A surface that mixes greasy side chains with flexible charges poses a problem of balance: a partner must shield the first from water without stranding the second. The site considered here, on the CRISPR type III-B/RAMP module-associated protein Cmr5 from Aquificaceae, is of this kind, with leucines and lysines side by side on neighboring helices. The binder is a nanobody of 122 residues, with binding loops CDR1, CDR2 and CDR3. All structures and outcomes below are computed predictions, untested by experiment.

Target sequence: MRMKEQIRAGKAYSFVEEVKNTKDSIEGKYKSLAKRLPQMITQNGLLSTLSFLKSKGKGEHELLLKHICEYLAEELSLEKKDCKYLIKELLNMNLERYMFISQEAIYFAIWLKRIAEGELEDDTP

Starting nanobody: QVQLVESGGGLVQAGASLRLSCAASGSLSGILILLMGWYRQAPGKQRELVAAILTWDDSINYADSVKGRFTISRDRAKNMVYLQMNSLKPEDTAVYYCNFVFAFGFLLLGSWGQGTQVTVSS

A model of the two together, with the target as the first chain:
Amino acid sequence: MRMKEQIRAGKAYSFVEEVKNTKDSIEGKYKSLAKRLPQMITQNGLLSTLSFLKSKGKGEHELLLKHICEYLAEELSLEKKDCKYLIKELLNMNLERYMFISQEAIYFAIWLKRIAEGELEDDTP
Amino acid sequence: QVQLVESGGGLVQAGASLRLSCAASGSLSGILILLMGWYRQAPGKQRELVAAILTWDDSINYADSVKGRFTISRDRAKNMVYLQMNSLKPEDTAVYYCNFVFAFGFLLLGSWGQGTQVTVSS
């Protein structure tokens, strides 16, 4: 059985590797956004953060949204991993479970920030 | 506090149409509306979903008993939700409740309207 932190780190590495392989060269923008993600969740809440990323709808916001939704859907053992089904699941939770999943999202976001800082290049001016 | 007010209920004959409206009022600062829906409760029965809109992508879910007859819609700017009810049947008789589910910080909250009576005579 792997420790929870190893699972979070492994998923974060996988997502960051996907970013490196993206043809659109959004690496630096994704890095900047990932660095802010823990604060976005802790200040605004999980659902508001997901909705904000959805509203921006393009590039690094869309990719980061996809990664968060995929991670959380896996944590919830959902059959479908896209954000729509995650949102529906979150809306059906009691408060205790919703707060637990929100904390899981924060822990994941901290790992994603760390790995993005270490693995991704900044934007070129 | 988000307050919901339904309107548009009444007594009609079978086959008639009604349009229900629900408006949100009060302070909406910091509020993210995620679900807008209509539920109904007939005497002696549990409250059941009639139709709901997920604001994430505007996808809609209808109860099987109302598909093809009822249409849910919303006005995004006014935070209103509507239920157009066509080809009404006596079994549609119920109190109809508006429900919004929303996020406020880390809280996931819901609000219900007071209900509006729909009575369909045979």

Residues are numbered sequentially along each chain, not by an antibody scheme.

## Round 1: positions 32 and 105

When the binder takes L to E at position 32 and G to A at position 105, predicted affinity falls sharply. Beforehand, L32 in CDR1 rests against target S51, and G105 in CDR3 grazes target N44 and G45. The variant cannot be placed reliably. A partly buried carboxylate or a crowded methyl group could be responsible, and the starting design stays.

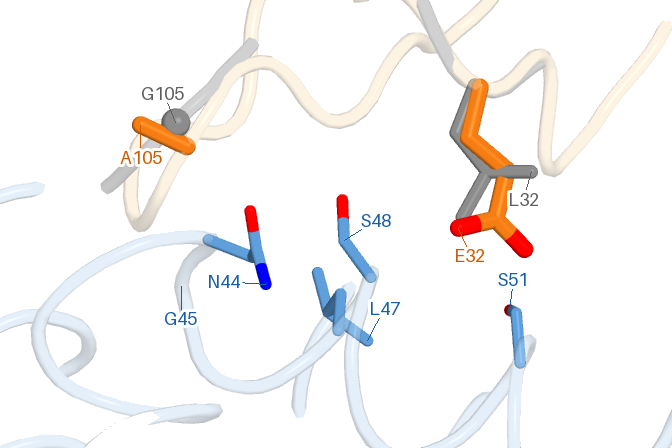
Changes at binder positions 32 and 105 overlaid on the earlier pose, with old side chains gray, new ones orange, and target residues including N44, G45 and S51 blue. Here and below, any dashes link polar atoms that lie close in one sampled model; only those that persist from model to model count as bonds in the text.

## Round 2: position 57

For the binder carrying D to L at position 57, predicted association is strongly disfavored relative to the start. D57 in CDR2 forms a salt bridge with target K84. Leucine has a similar shape but no charge, which may be why no dependable complex emerges.

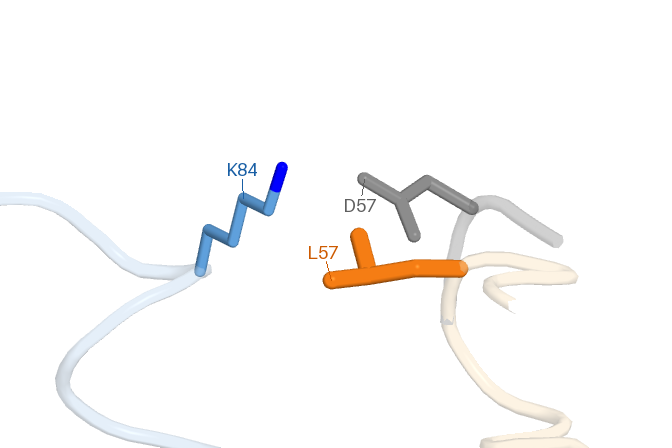
D to L at binder position 57, with target K84.

## Round 3: position 59

Computed affinity following S to K at position 59 turns out much lower. The serine, also in CDR2, just reaches target K84, whereas the variant has no well-defined placement. Repulsion between the two lysines is a plausible cause.

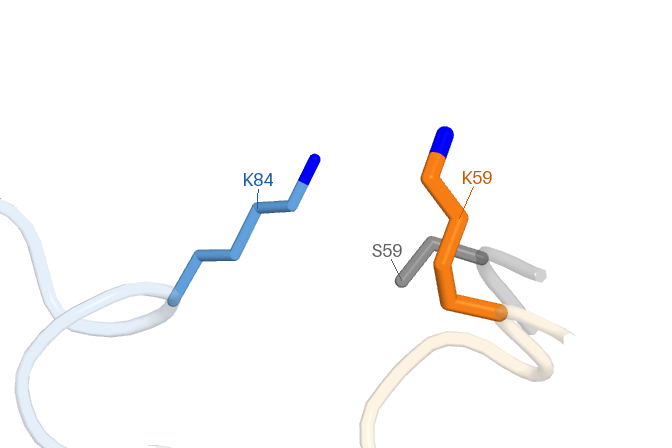
S to K at binder position 59, with target K84.

## Round 4: position 107

Calculations indicate that L to Y at position 107 is roughly neutral toward complex formation. The CDR3 leucine has no lasting contact, while tyrosine lies against target L95, and binder L32 also picks up target S48. Added contact does not guarantee a gain, and the change is not kept.

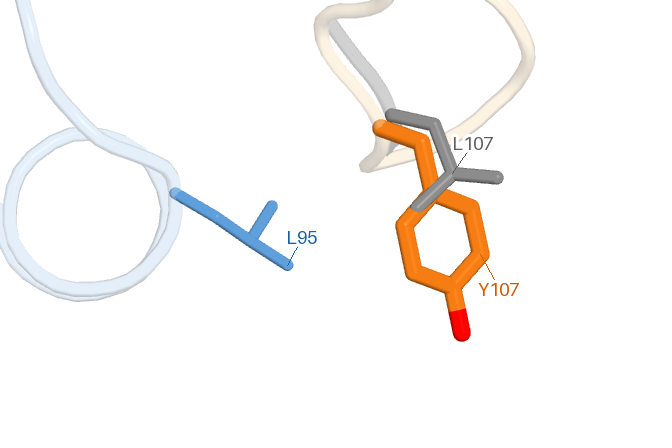
L to Y at binder position 107, with target L95.

## Round 5: positions 106 and 110

Modeling suggests that, with F to P at position 106 and G to S at position 110, the binder gains affinity. F106 leans on target T42, G45 and S102, while proline only skims target N44, G45, Y98 and M99. Position 110 has no steady partner in either form, and binder L32 gains target S48.

These contacts do not readily explain the gain. Either change might restrict CDR3 to a more suitable shape, and both enter the best design so far.

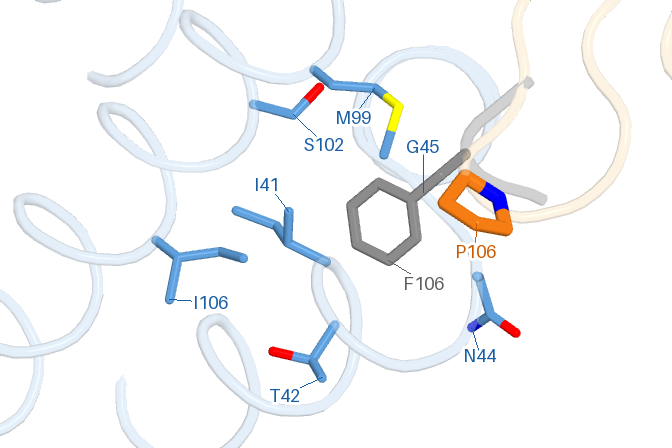
F to P at binder position 106, with target residues including T42, G45, M99 and S102.

## Round 6: position 106

When the binder takes P to I at position 106, predicted affinity rises. Proline's glancing contacts give way to firm ones with target G45 and M99. A branched aliphatic group probably suits the space between a glycine, which has no side chain, and a pliable methionine. I106 is carried forward.

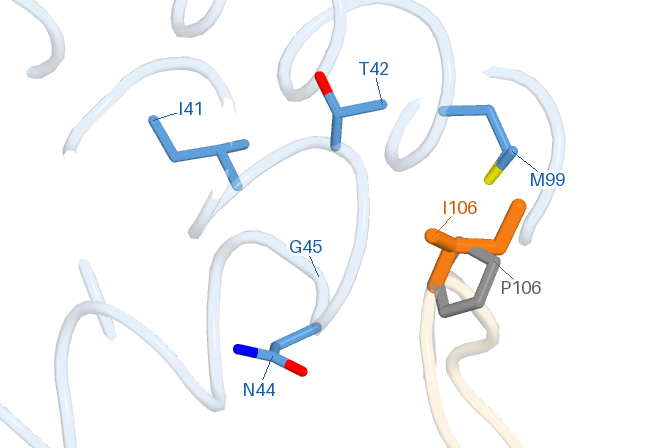
P to I at binder position 106, with target residues including G45 and M99.

## Round 7: positions 56 and 107

With W to I at position 56 and L to I at position 107, modeled association is strongly disfavored relative to the best design so far. W56 in CDR2 nestles among target L50, K54, L65, C83, K84 and I87, and binder L107 by now meets target L95. The variant finds no trustworthy fit. Isoleucine is probably too small to replace the broad indole ring, although the change at 107 may contribute.

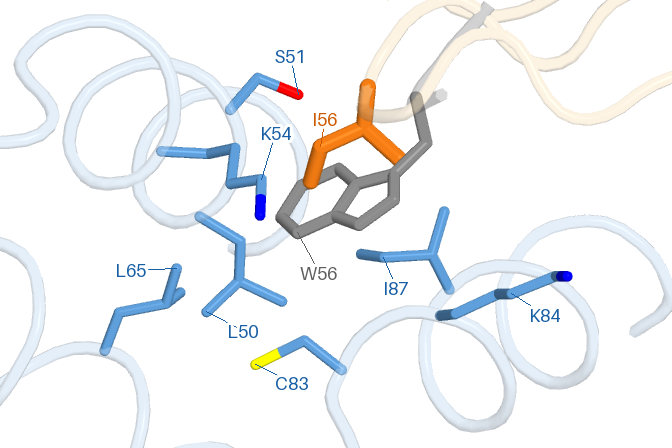
W to I at binder position 56, with target residues including L50, K54, L65, C83 and I87.

## Round 8: position 108

Predicted affinity following L to T at position 108 turns out far lower. The CDR3 leucine sits against target L91 and Y98. Threonine meets target L47 instead, and binder L107 loses its hold on target L95. The shorter, more polar side chain seems unable to span this patch or keep its neighbor seated.

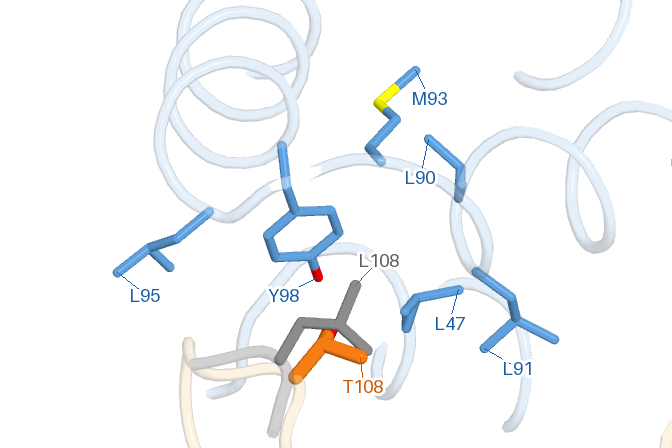
L to T at binder position 108, with target residues including L47, L91, L95 and Y98.

## Round 9: position 57

Calculations indicate that D to Y at position 57 strongly disfavors complex formation. The salt bridge to target K84 is no longer possible, and the binder's placement becomes uncertain. An aromatic ring can interact favorably with lysine, but here it apparently cannot stand in for the carboxylate.

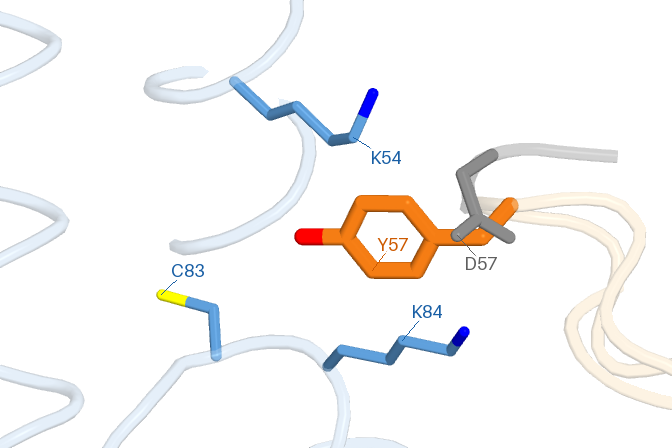
D to Y at binder position 57, with target K54, C83 and K84.

## Round 10: positions 54 and 59

Modeling suggests that, with L to M at position 54 and S to T at position 59, the binder retains about the same affinity. Methionine lies along target K88 as leucine does, and threonine, like serine, brushes target K84. Both changes conserve chemical character. New contacts from binder L35 to target L91 and binder L108 to target L47 bring no clear benefit, and neither change is kept.

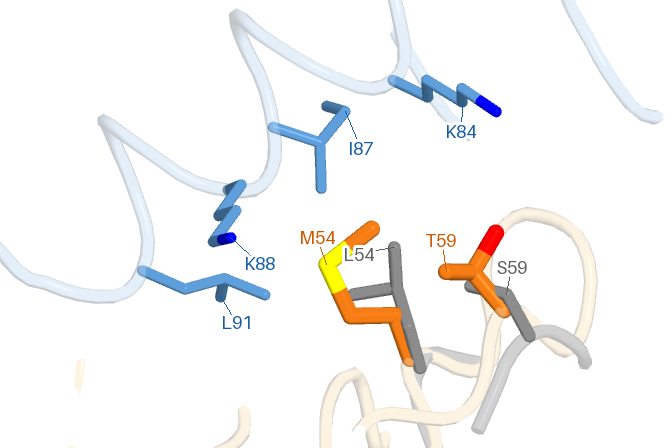
L to M at binder position 54 and S to T at position 59, with target K84, I87, K88 and L91.

## Round 11: position 57

When the binder takes D to Q at position 57, expected affinity falls steeply. Glutamine can form hydrogen bonds but not an ion pair with target K84, and no reliable arrangement results. Aliphatic, aromatic and neutral polar replacements all fare poorly, suggesting that this version of CDR2 depends on aspartate's charge or its influence on loop shape.

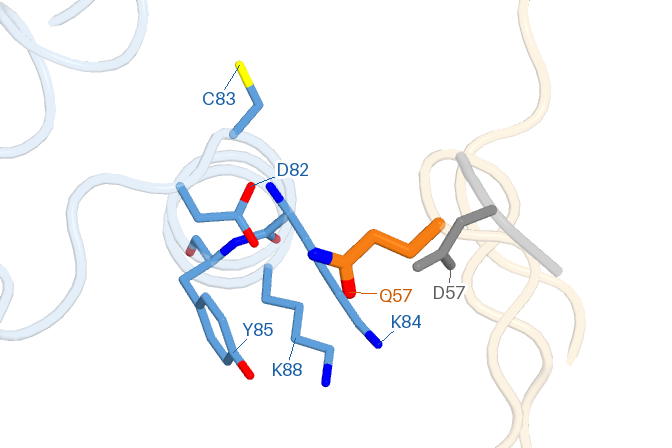
D to Q at binder position 57 overlaid on the earlier pose, with target residues including D82, K84 and K88.

## Round 12: position 54

For the binder carrying L to Y at position 54, predicted association is favored over the best design so far. Leucine contacts target K88, while tyrosine reaches target L91 as well, its ring plausibly covering both the lysine's hydrocarbon stem and the leucine a helical turn away. Binder D57 meanwhile loses its contact and salt bridge with target K84, so that pairing is not needed in every context. Y54 is carried forward.

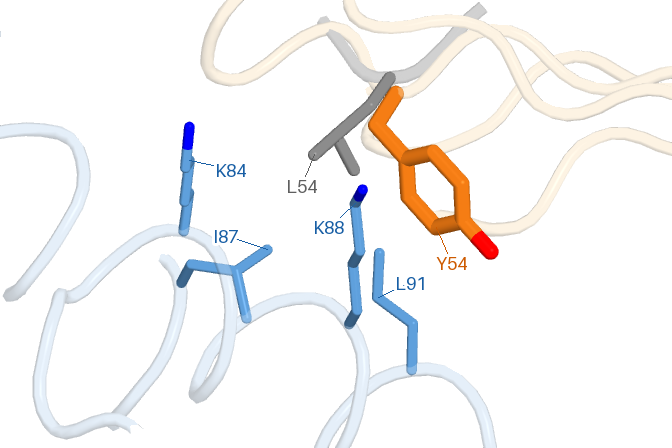
L to Y at binder position 54, with target K84, I87, K88 and L91.

## Round 13: positions 105 and 108

Computed affinity following G to D at position 105 and L to Y at position 108 turns out much lower. Beforehand, G105 passes close to target N44, G45 and S48, and L108 rests on target L91 and Y98. The variant has no credible placement. Aspartate may force charge into a tight space, or the rigid ring may fit badly at 108.

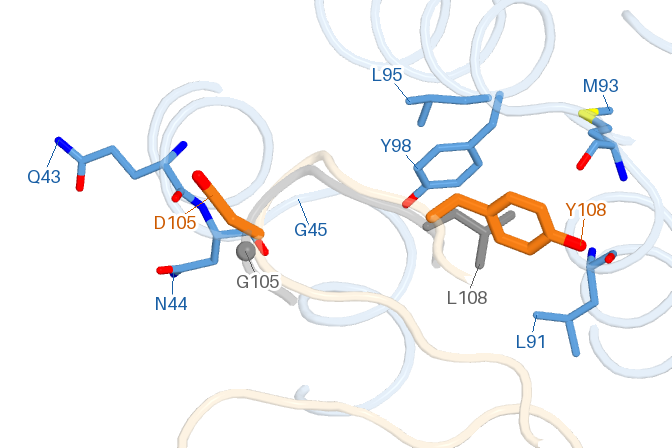
G to D at binder position 105 and L to Y at position 108 overlaid on the earlier pose, with target residues including N44, G45, L91 and Y98.

## Round 14: positions 54 and 106

Calculations indicate that Y to L at position 54 with I to F at position 106 strongly disfavors complex formation. Both restore starting residues. Position 54 keeps target K88 but loses L91, and phenylalanine only grazes target G45 and Y98, giving up M99. The salt bridge from binder D57 to target K84 returns, apparently without repaying the lost nonpolar contact.

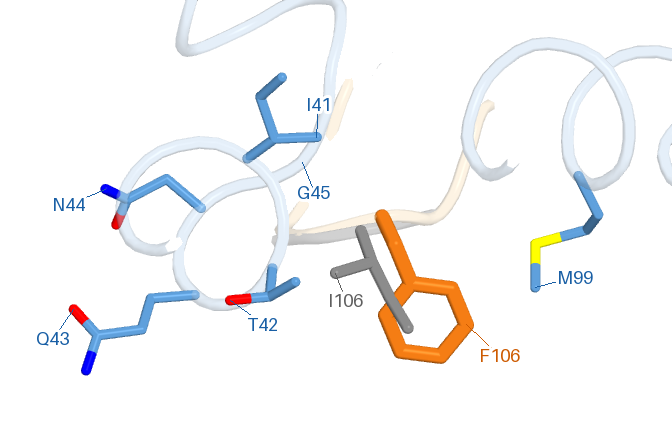
I to F at binder position 106, with target residues including T42, G45 and M99.

## Round 15: positions 34 and 108

Modeling suggests that, with L to M at position 34 and L to K at position 108, the binder gains affinity. In CDR1, methionine keeps target L47 and L91 and adds I87. Lysine keeps target L91 and Y98, adds L47, L90 and M93, and hydrogen-bonds to the backbone of L91 and M93.

Lysine probably suits this greasy patch because its long stem covers nonpolar surface while its ammonium tip reaches carbonyls at the end of a helix. The two contributions cannot be separated, and both changes are carried forward.

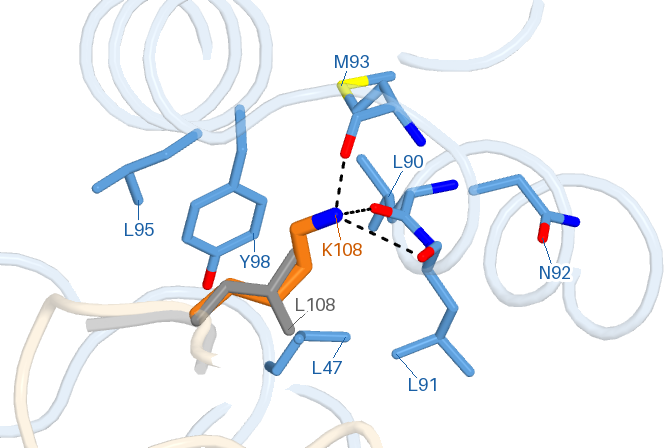
L to K at binder position 108, with target residues including L47, L90, L91, M93 and Y98.

## Round 16: positions 34 and 108

When the binder takes M to S at position 34 and K to A at position 108, predicted affinity falls sharply. The long side chains converge on target L47 and L91, and without them no convincing complex appears. Shortening both presumably uncovers that surface, and alanine has no side-chain donor for the target's backbone.

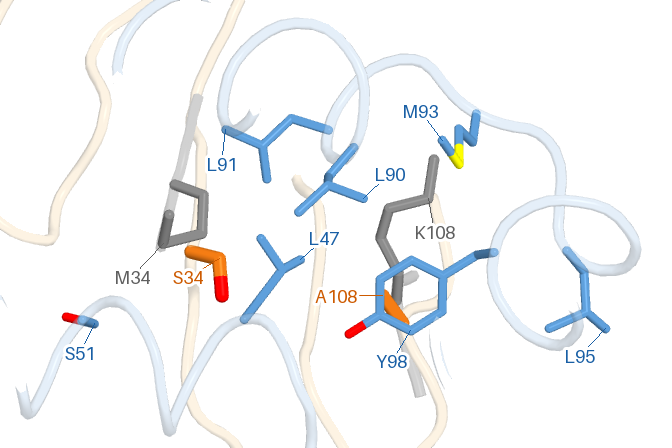
M to S at binder position 34 and K to A at position 108, with target residues including L47, L91 and M93.

## Round 17: positions 54 and 101

With Y to R at position 54 and V to I at position 101, modeled association is strongly disfavored. Y54 lies on target K88 and L91, and V101 in CDR3 lightly meets L91, but neither replacement holds a steady contact. The binder shifts: M34 loses target I87, and W56 loses target C83 and a backbone hydrogen bond with target K54. Arginine may be repelled by target K88, or isoleucine may crowd the interface.

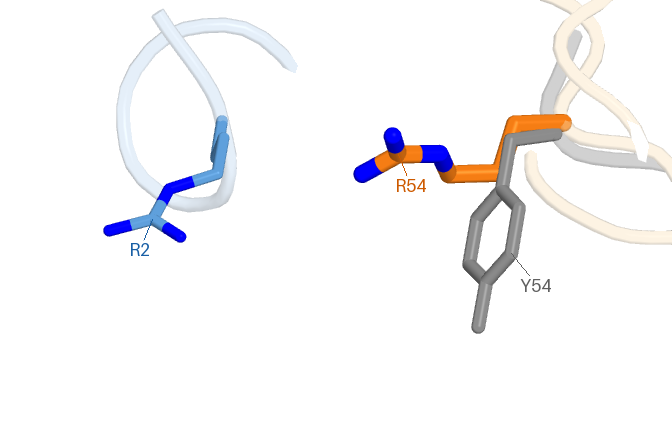
Y to R at binder position 54, with the old binder overlaid on the new pose and target R2 drawn.

## What the site favors

The best design overall comes from round 15, and its confidently modeled interface is predicted to be far better than the starting one. It differs from the start at M34, Y54, I106, K108 and S110.

Final nanobody: QVQLVESGGGLVQAGASLRLSCAASGSLSGILIMLMGWYRQAPGKQRELVAAIYTWDDSINYADSVKGRFTISRDRAKNMVYLQMNSLKPEDTAVYYCNFVFAFGILKLSSWGQGTQVTVSS

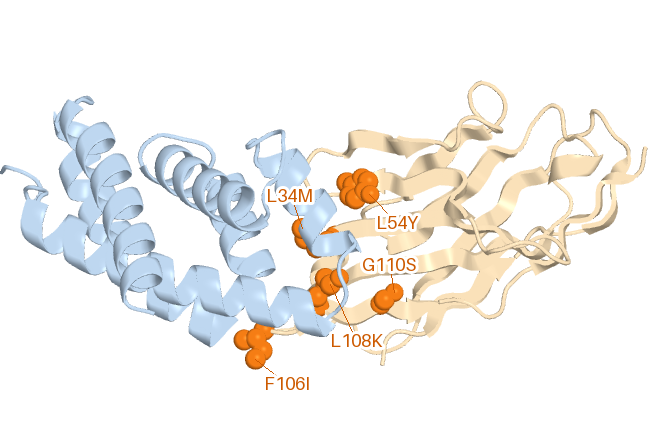
The whole final complex, with the target pale blue, the binder pale orange, and side chains that differ from the start as orange spheres.

The predictions favor broad nonpolar coverage from all three loops. In CDR2, that means tryptophan at 56 among target L50, L65, C83 and I87, and tyrosine at 54 across target K88 and L91. A long, flexible hydrophobe at 34 and lysine at 108 are favored as a pair around target L47 and L91, with the lysine also bonding to backbone. A103, I106 and L107 complete the surface with aliphatic contacts to target L47, M99 and L95, respectively. S110 has no demonstrated role.

The predictions also favor keeping aspartate at 57, although its replacements are all tested before its salt bridge disappears. They disfavor lysine at 59, threonine at 108 and, on the weaker evidence of paired changes, arginine at 54, glutamate at 32, anything larger than glycine at 105, and small side chains at 34 or 56. Added charge appears welcome where its stem can lie on nonpolar surface and its tip can find a partner.